Designing a minibinder for ribosomal protein uS17c

The target was small ribosomal subunit protein uS17c from Mucoromycota, or possibly one domain of it.

Target sequence: MRQNFIGMVVSNAMQKTIKVKVTSQKLHPVVLKNIKTHKNYLAHDEKEVCKLGDVVRIEACRPLSKHKHFAVAEIIRSVKGSATSV

Starting binder sequence: SHNDHHRLRRLRRIAQIAIIVIDVLESIGHSDDDLPANIRILEWAIEQLENALNEVTSDSPEARRLRRMIRRGLRDGRRLLRRLRRRLRRLQ

In silico complex, binder last:
């Protein structure tokens, strides 16, 4: 089963590559309070259509490079107000 | 009714997306160059939450949970917006 995440595009400056920040909330086992965790993922954007601030779903794929193991599966919300499936 | 359930699910998705944006914007360091653009994105997310809140008109348990989620997101978003706007004014 492929791992996938929803996050926000925080960089689109690389060729065919976006940086997506994923935020999740977890119950901390010691403090017993919800805490937010953040992680950046590099994702492949073959058509270079993702823009800063877009909300995307990224999906695990075969490694395309040492640090790029995800690809854009869907643009859930564009800053211009459109959504696209890959 | 089932029409209300569909409406609440749509509003919940809209609100969840806006909250994701606010959460990410809380977590990043805003460079001086990116600050105006990031403020505009934050304003968009807050507007989505405000519009969604205005559309939650029923009083079901699902609707009440959704309103609570939206109001929490608005509090967080508005607090961040005040901070970022103050920082932008210092740069000008």
């Amino acid at each position: 089963m492929r791992q996938n995440f929803i996050g926000m595009v925080v960089s689109n400056a690389m060729q065919k590559t976006i940086k997506v920040k994923v935020t999740s909330q977890k119950l901390h086992p010691v403090v017993l309070k919800n805490i937010k965790t953040h992680k950046n993922y590099l994702a492949h954007d073959e058509k270079e259509v993702c823009k800063l601030g877009d909300v995307v779903r990224i999906e695990a794929c075969r490694p395309l490079s040492k640090h790029k193991h995800f690809a854009v599966a869907e643009i859930i919300r564009s800053v211009k107000g459109s959504a696209t499936s890959v | 009714s089932h029409n209300d359930h569909h409406r609440l699910r749509r509003l919940r998705r809209i609100a969840q997306i806006a909250i994701i944006v606010i959460d990410v914007l809380e977590s990043i360091g805003h460079s001086d160059d990116d600050l105006p653009a990031n403020i505009r994105i934050l304003e968009w997310a807050i507007e989505q939450l405000e519009n969604a809140l205005n559309e939650v008109t029923s009083d079901s348990p699902e609707a009440r949970r959704l309103r609570r989620m939206i109001r929490r997101g608005l509090r967080d978003g508005r607090r961040l917006l005040r901070r970022l706007r103050r920082r932008l004014r210092r740069l000008q």

All structures and binding outcomes described here were computed by a model, and none was measured.

Design 1. The binder substitution Ile28Val ranked about level with the starting sequence, which remained the baseline. In the loop after the first helix, Ile28 had rested against target Lys21, whereas valine, one carbon smaller, only grazed it. That packing apparently contributed little.

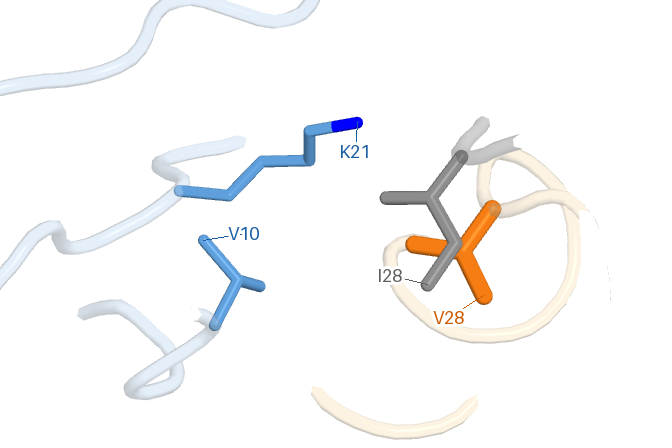
Ile28Val near target Val10 and Lys21, with the old side chain in gray, the new one in orange and target residues in blue. These views use one predicted model apiece and draw its polar contacts as dashes; the discussion ignores those that don't recur across predictions.

Design 2. Trp44Asn ranked far better and became the baseline. On the binder's second helix, tryptophan had lain against target Arg77; asparagine hydrogen-bonded to that arginine instead, and the binder shifted on the target. The small polar side chain may have allowed a fit that the bulky ring had prevented.

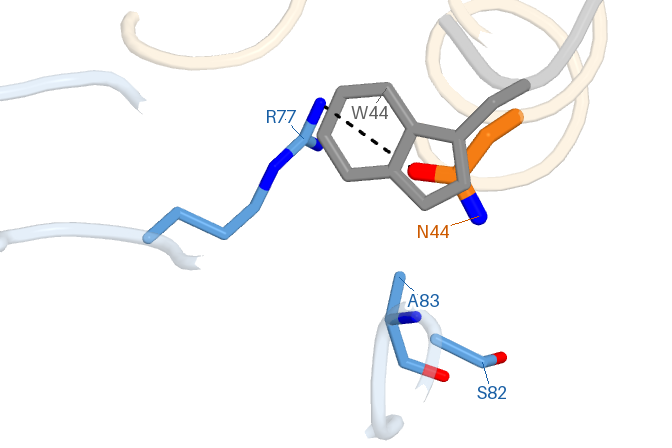
Trp44Asn with target Arg77, Ser82 and Ala83.

Design 3. Leu11Glu was predicted to destabilize the complex and was dropped. Neither side chain at this first-helix position touched the target consistently, yet the binder moved. Its Arg40 and Ile41 gained contacts with target Leu52 and Val10, respectively, and its Asn44 hydrogen-bonded to the Leu52 backbone, while its Ser27 left target His38. These contacts did not readily explain the decline.

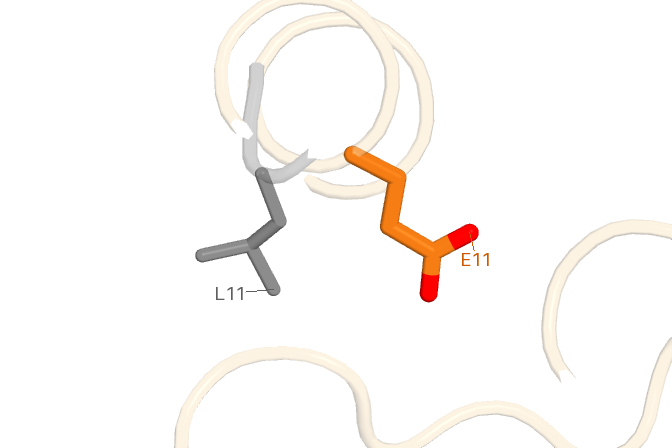
Leu11Glu, with the old binder laid onto the new pose and no target residue close enough to draw.

Design 4. Together, Ile14Thr/Val21Pro ranked better, and both first-helix substitutions were carried forward. Position 14 made no lasting target contact in either form. Binder Val21 had touched target Met8, while proline reached both Met8 and Val55, and binder Ile20 also gained Val55. Fuller coverage of this hydrophobic patch plausibly helped, although neither substitution was tested alone.

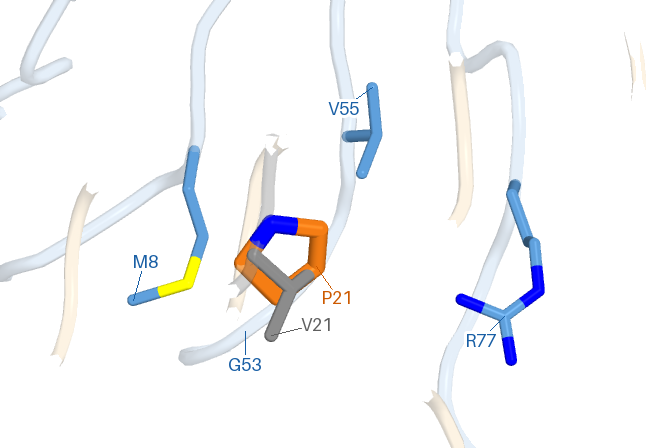
Val21Pro among target Met8, Gly53, Val55 and Arg77.

Design 5. With Ile41His, the design ranked worse, so isoleucine stayed. From the second helix it had covered target Leu52 and Gly53. Histidine kept Gly53 but traded Leu52 for target Val79, and binder Pro21 lost target Met8. A polar ring was probably a poorer partner for leucine than an aliphatic side chain.

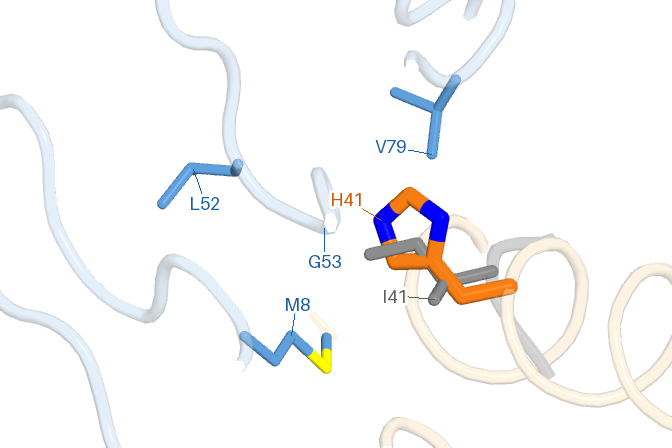
Ile41His with target Met8, Leu52, Gly53 and Val79.

Design 6. Ile20Val left the ranking essentially unchanged and was not adopted. In the first helix, Ile20 had spanned target Ile6, Gly7 and Val55, and valine retained the last two. The extra reach to Ile6 therefore seemed dispensable.

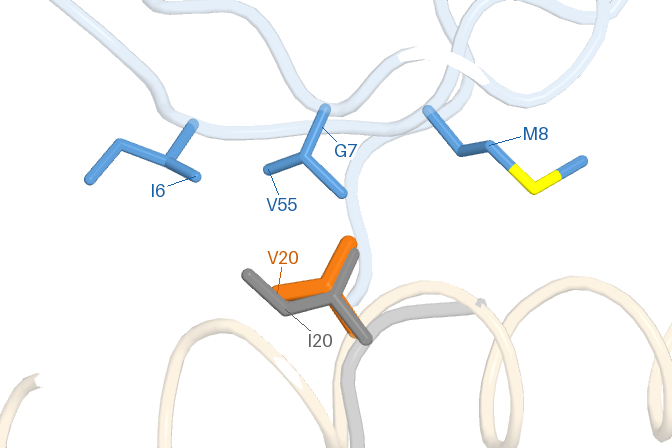
Ile20Val beside target Ile6, Gly7, Met8 and Val55.

Design 7. The first-helix pair Asp23Glu/Val24Gln ranked far worse and was discarded. Binder Asp23 had touched target Thr23 and formed a salt bridge with target Lys36; glutamate merely brushed that lysine. Gln24 kept valine's contacts with target Met8 and Lys21 and added hydrogen bonds to Thr23 and the Lys21 backbone. Binder Ser27 also bonded to Lys21, but binder Leu25 lost Met8. Polar groups must shed water to enter an interface, so the new bonds may not have repaid the lost packing and salt bridge.

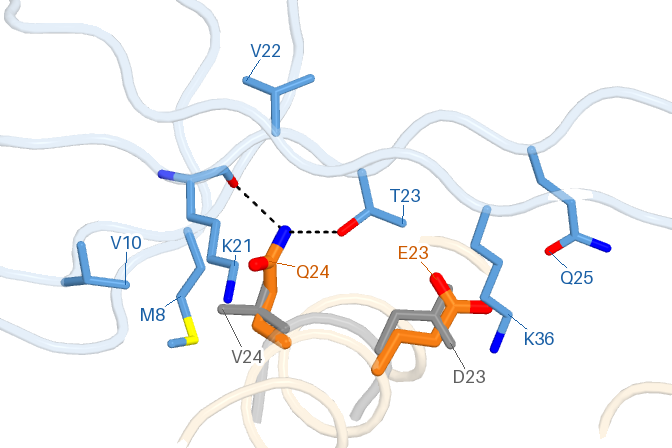
Asp23Glu/Val24Gln with target Met8, Lys21, Thr23, Lys36 and their neighbours.

Design 8. Leu11Ile/Ser27Asp made no appreciable difference to the ranking, and the baseline stood. Position 11 still had no regular target partner. In the binder's loop, aspartate preserved serine's contact with target His38 and added a salt bridge to target Lys21. Water competes for charged groups, which may be why the added bridge brought no evident gain.

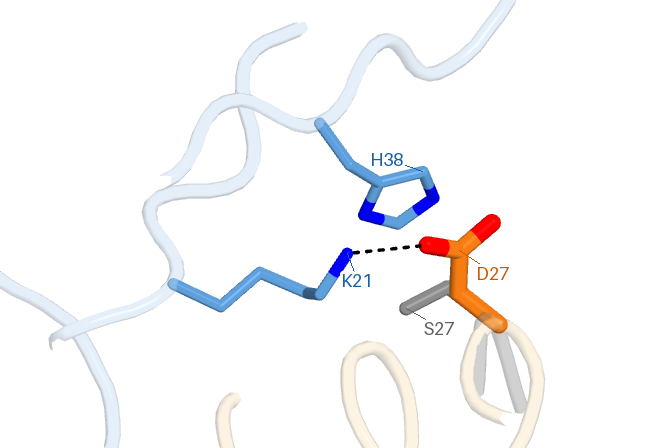
Ser27Asp beside target Lys21 and His38.

Design 9. Leu25Trp/Asp34Gln was predicted to destabilize the complex greatly, and neither substitution was kept. Tryptophan in the first helix met target Met8 just as leucine had, while position 34 in the second helix had no persistent target contact before or after. The contacts left the loss unexplained, though crowding by the larger ring was one possibility.

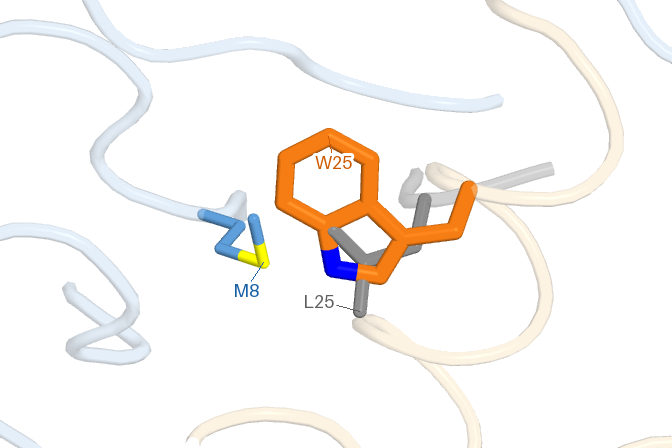
Leu25Trp next to target Met8.

Design 10. Asp23Glu/Asp34His ranked on a par with the baseline and did not replace it. Binder Glu23 lost the contact with target Thr23 but held the salt bridge to target Lys36, and binder His34 reached target Leu52. Because glutamate was tolerated here, Val24Gln became the likelier cause of the decline in design 7, although the accompanying histidine prevented a clean comparison.

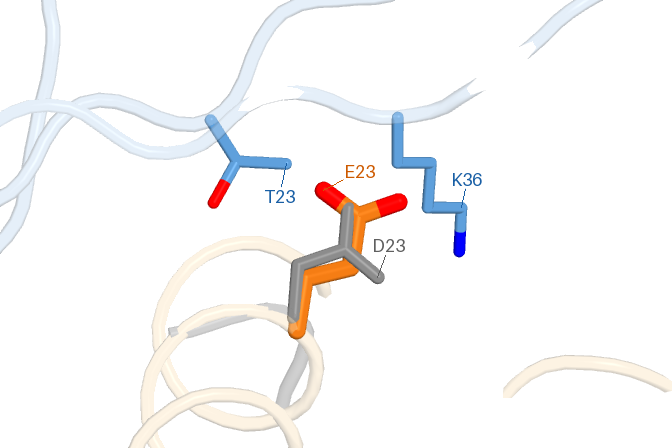
Asp23Glu with target Thr23 and Lys36.

Design 11. Val24Met ranked far below the baseline and was set aside. Valine had fitted against target Met8 and Lys21, but with methionine the binder could not be placed reliably, so no new contacts could be read. Both residues are hydrophobic, which suggested that valine's short, branched shape mattered.

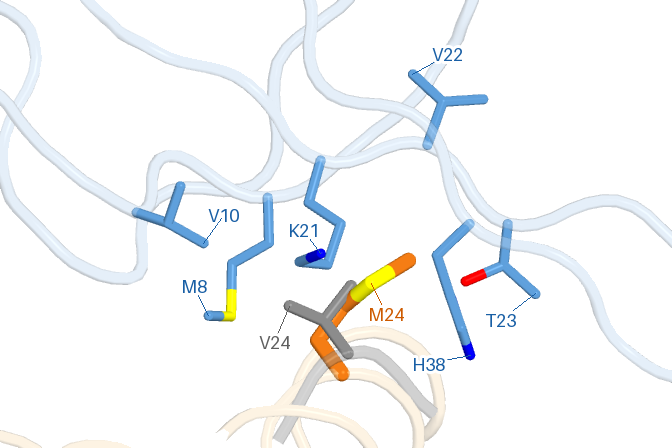
Val24Met amid target Met8, Val10, Lys21, Val22, Thr23 and His38.

Design 12. Val24Tyr ranked far worse, and valine was retained. Its packing on target Met8 and Lys21 gave way to an uncertain binding arrangement. Glutamine, methionine and tyrosine differ widely in chemistry but are all larger than valine, so limited room was the simplest inference covering all three.

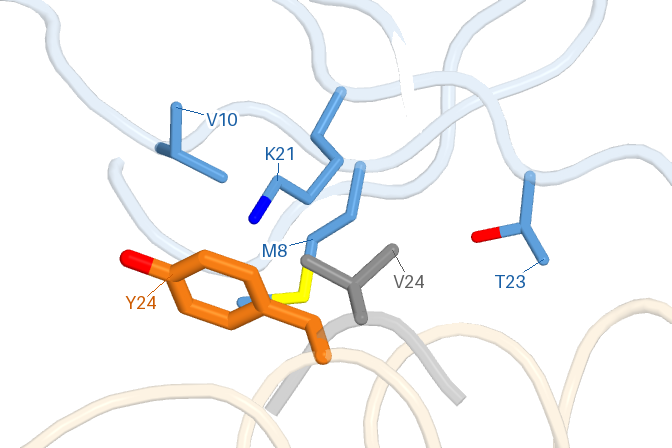
Val24Tyr near target Met8, Val10, Lys21 and Thr23.

Design 13. For Ile17Trp/Ser27Thr, the prediction was a less stable complex, and the pair was left behind. Ile17, on the binder's first helix, had bridged target Val55, Ile76 and Arg77, whereas tryptophan reached only Ile76. Threonine kept the loop's contact with target His38. The lost packing pointed toward position 17, without excluding an effect of threonine.

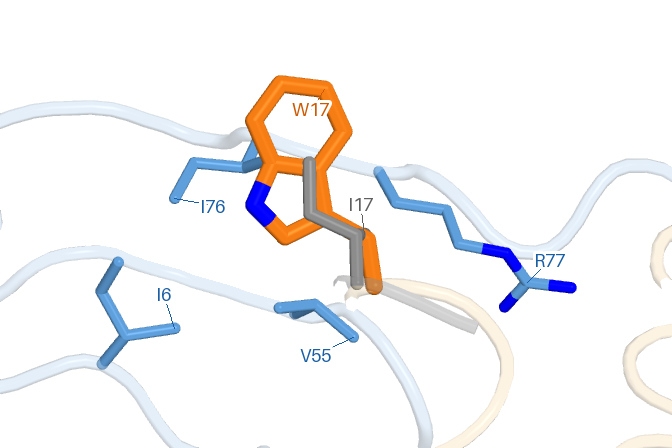
Ile17Trp with target Ile6, Val55, Ile76 and Arg77.

Design 14. Arg9Glu/Asn44Trp ranked far worse and was not taken further. Position 9, in the first helix, had no stable target contact either way, nor did Asn44 in this baseline. The restored tryptophan leaned on target Arg77, and binder Asp76 gained a salt bridge to target Lys36. However, binder Ile20, Pro21 and Gln48 lost target Val55, Met8 and Arg77, respectively. Read alongside design 2, this suggested that avoiding bulk at 44 mattered more than asparagine's hydrogen bond, though the charge reversal at 9 may have contributed.

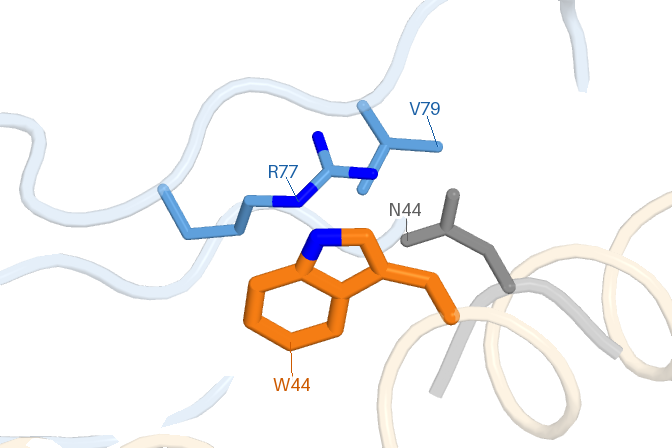
Asn44Trp beside target Arg77 and Val79.

Design 15. Ile28Pro was predicted to stabilize the complex and became part of the baseline. Isoleucine's packing on target Lys21 was replaced by a hydrogen bond from the proline backbone, and binder Ser27 gained a hydrogen bond to the same lysine. Proline restricts backbone motion and may have held the loop in a shape suited to both bonds, something valine in design 1 presumably did not do.

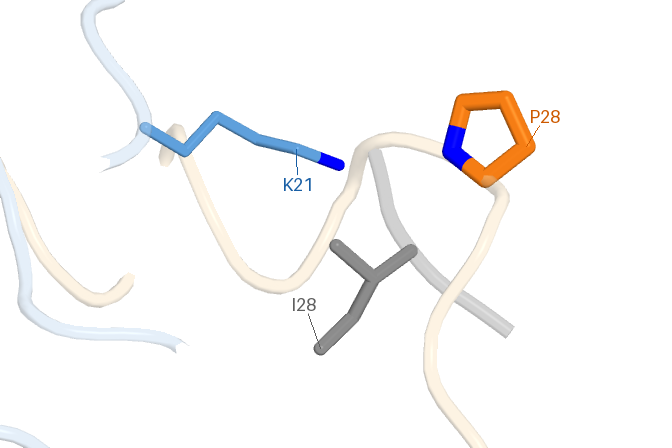
Ile28Pro next to target Lys21.

Design 16. Ala18Arg ranked far worse than the updated baseline and was rejected. This first-helix alanine had only skimmed target Arg77, and the arginine variant yielded no dependable placement. A long, positive side chain near another arginine could have caused crowding, repulsion or both.

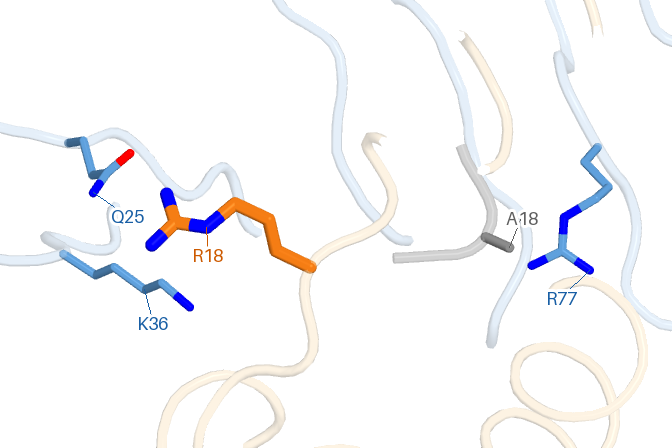
Ala18Arg laid onto the earlier design's pose, with target Gln25, Lys36 and Arg77.

The best overall was design 15, carrying Ile14Thr/Val21Pro/Ile28Pro/Trp44Asn. It ranked far better than the start, and its interface was predicted with confidence.

Final binder sequence: SHNDHHRLRRLRRTAQIAIIPIDVLESPGHSDDDLPANIRILENAIEQLENALNEVTSDSPEARRLRRMIRRGLRDGRRLLRRLRRRLRRLQ

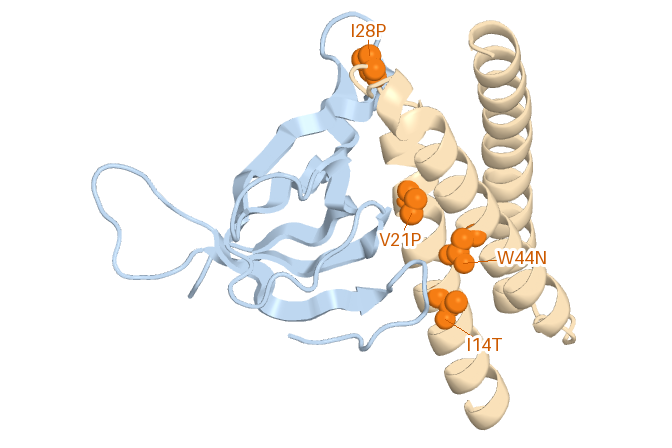
The whole final complex, with the target in pale blue, the binder in pale orange and side chains that differ from the start as orange spheres.

Against this target, the predictions favored compact hydrophobic side chains laid across its strands. Binder Ile17, Ile20 and Pro21 gathered around target Val55, while binder Pro21, Val24 and Leu25 surrounded target Met8. Valine appeared especially important at 24, whereas position 20 accepted either valine or isoleucine. On the second helix, isoleucine at 41 was preferred to histidine beside target Leu52 and Gly53.

Around that core, the predictions favored polar partners for the target's basic residues. Acidic side chains at binder positions 23 and 26 paired with target Lys36, the binder's Ser27 and Pro28 hydrogen-bonded to target Lys21, and a small asparagine at 44 accommodated target Arg77. They disfavored larger residues at 24, arginine at 18, glutamate at 11 and tryptophan at 44, and probably also tryptophan at 17 or 25, each tested only in a pair. Extra hydrogen bonds or salt bridges did not ensure a better ranking, particularly when packing on target Met8 or Val55 was lost.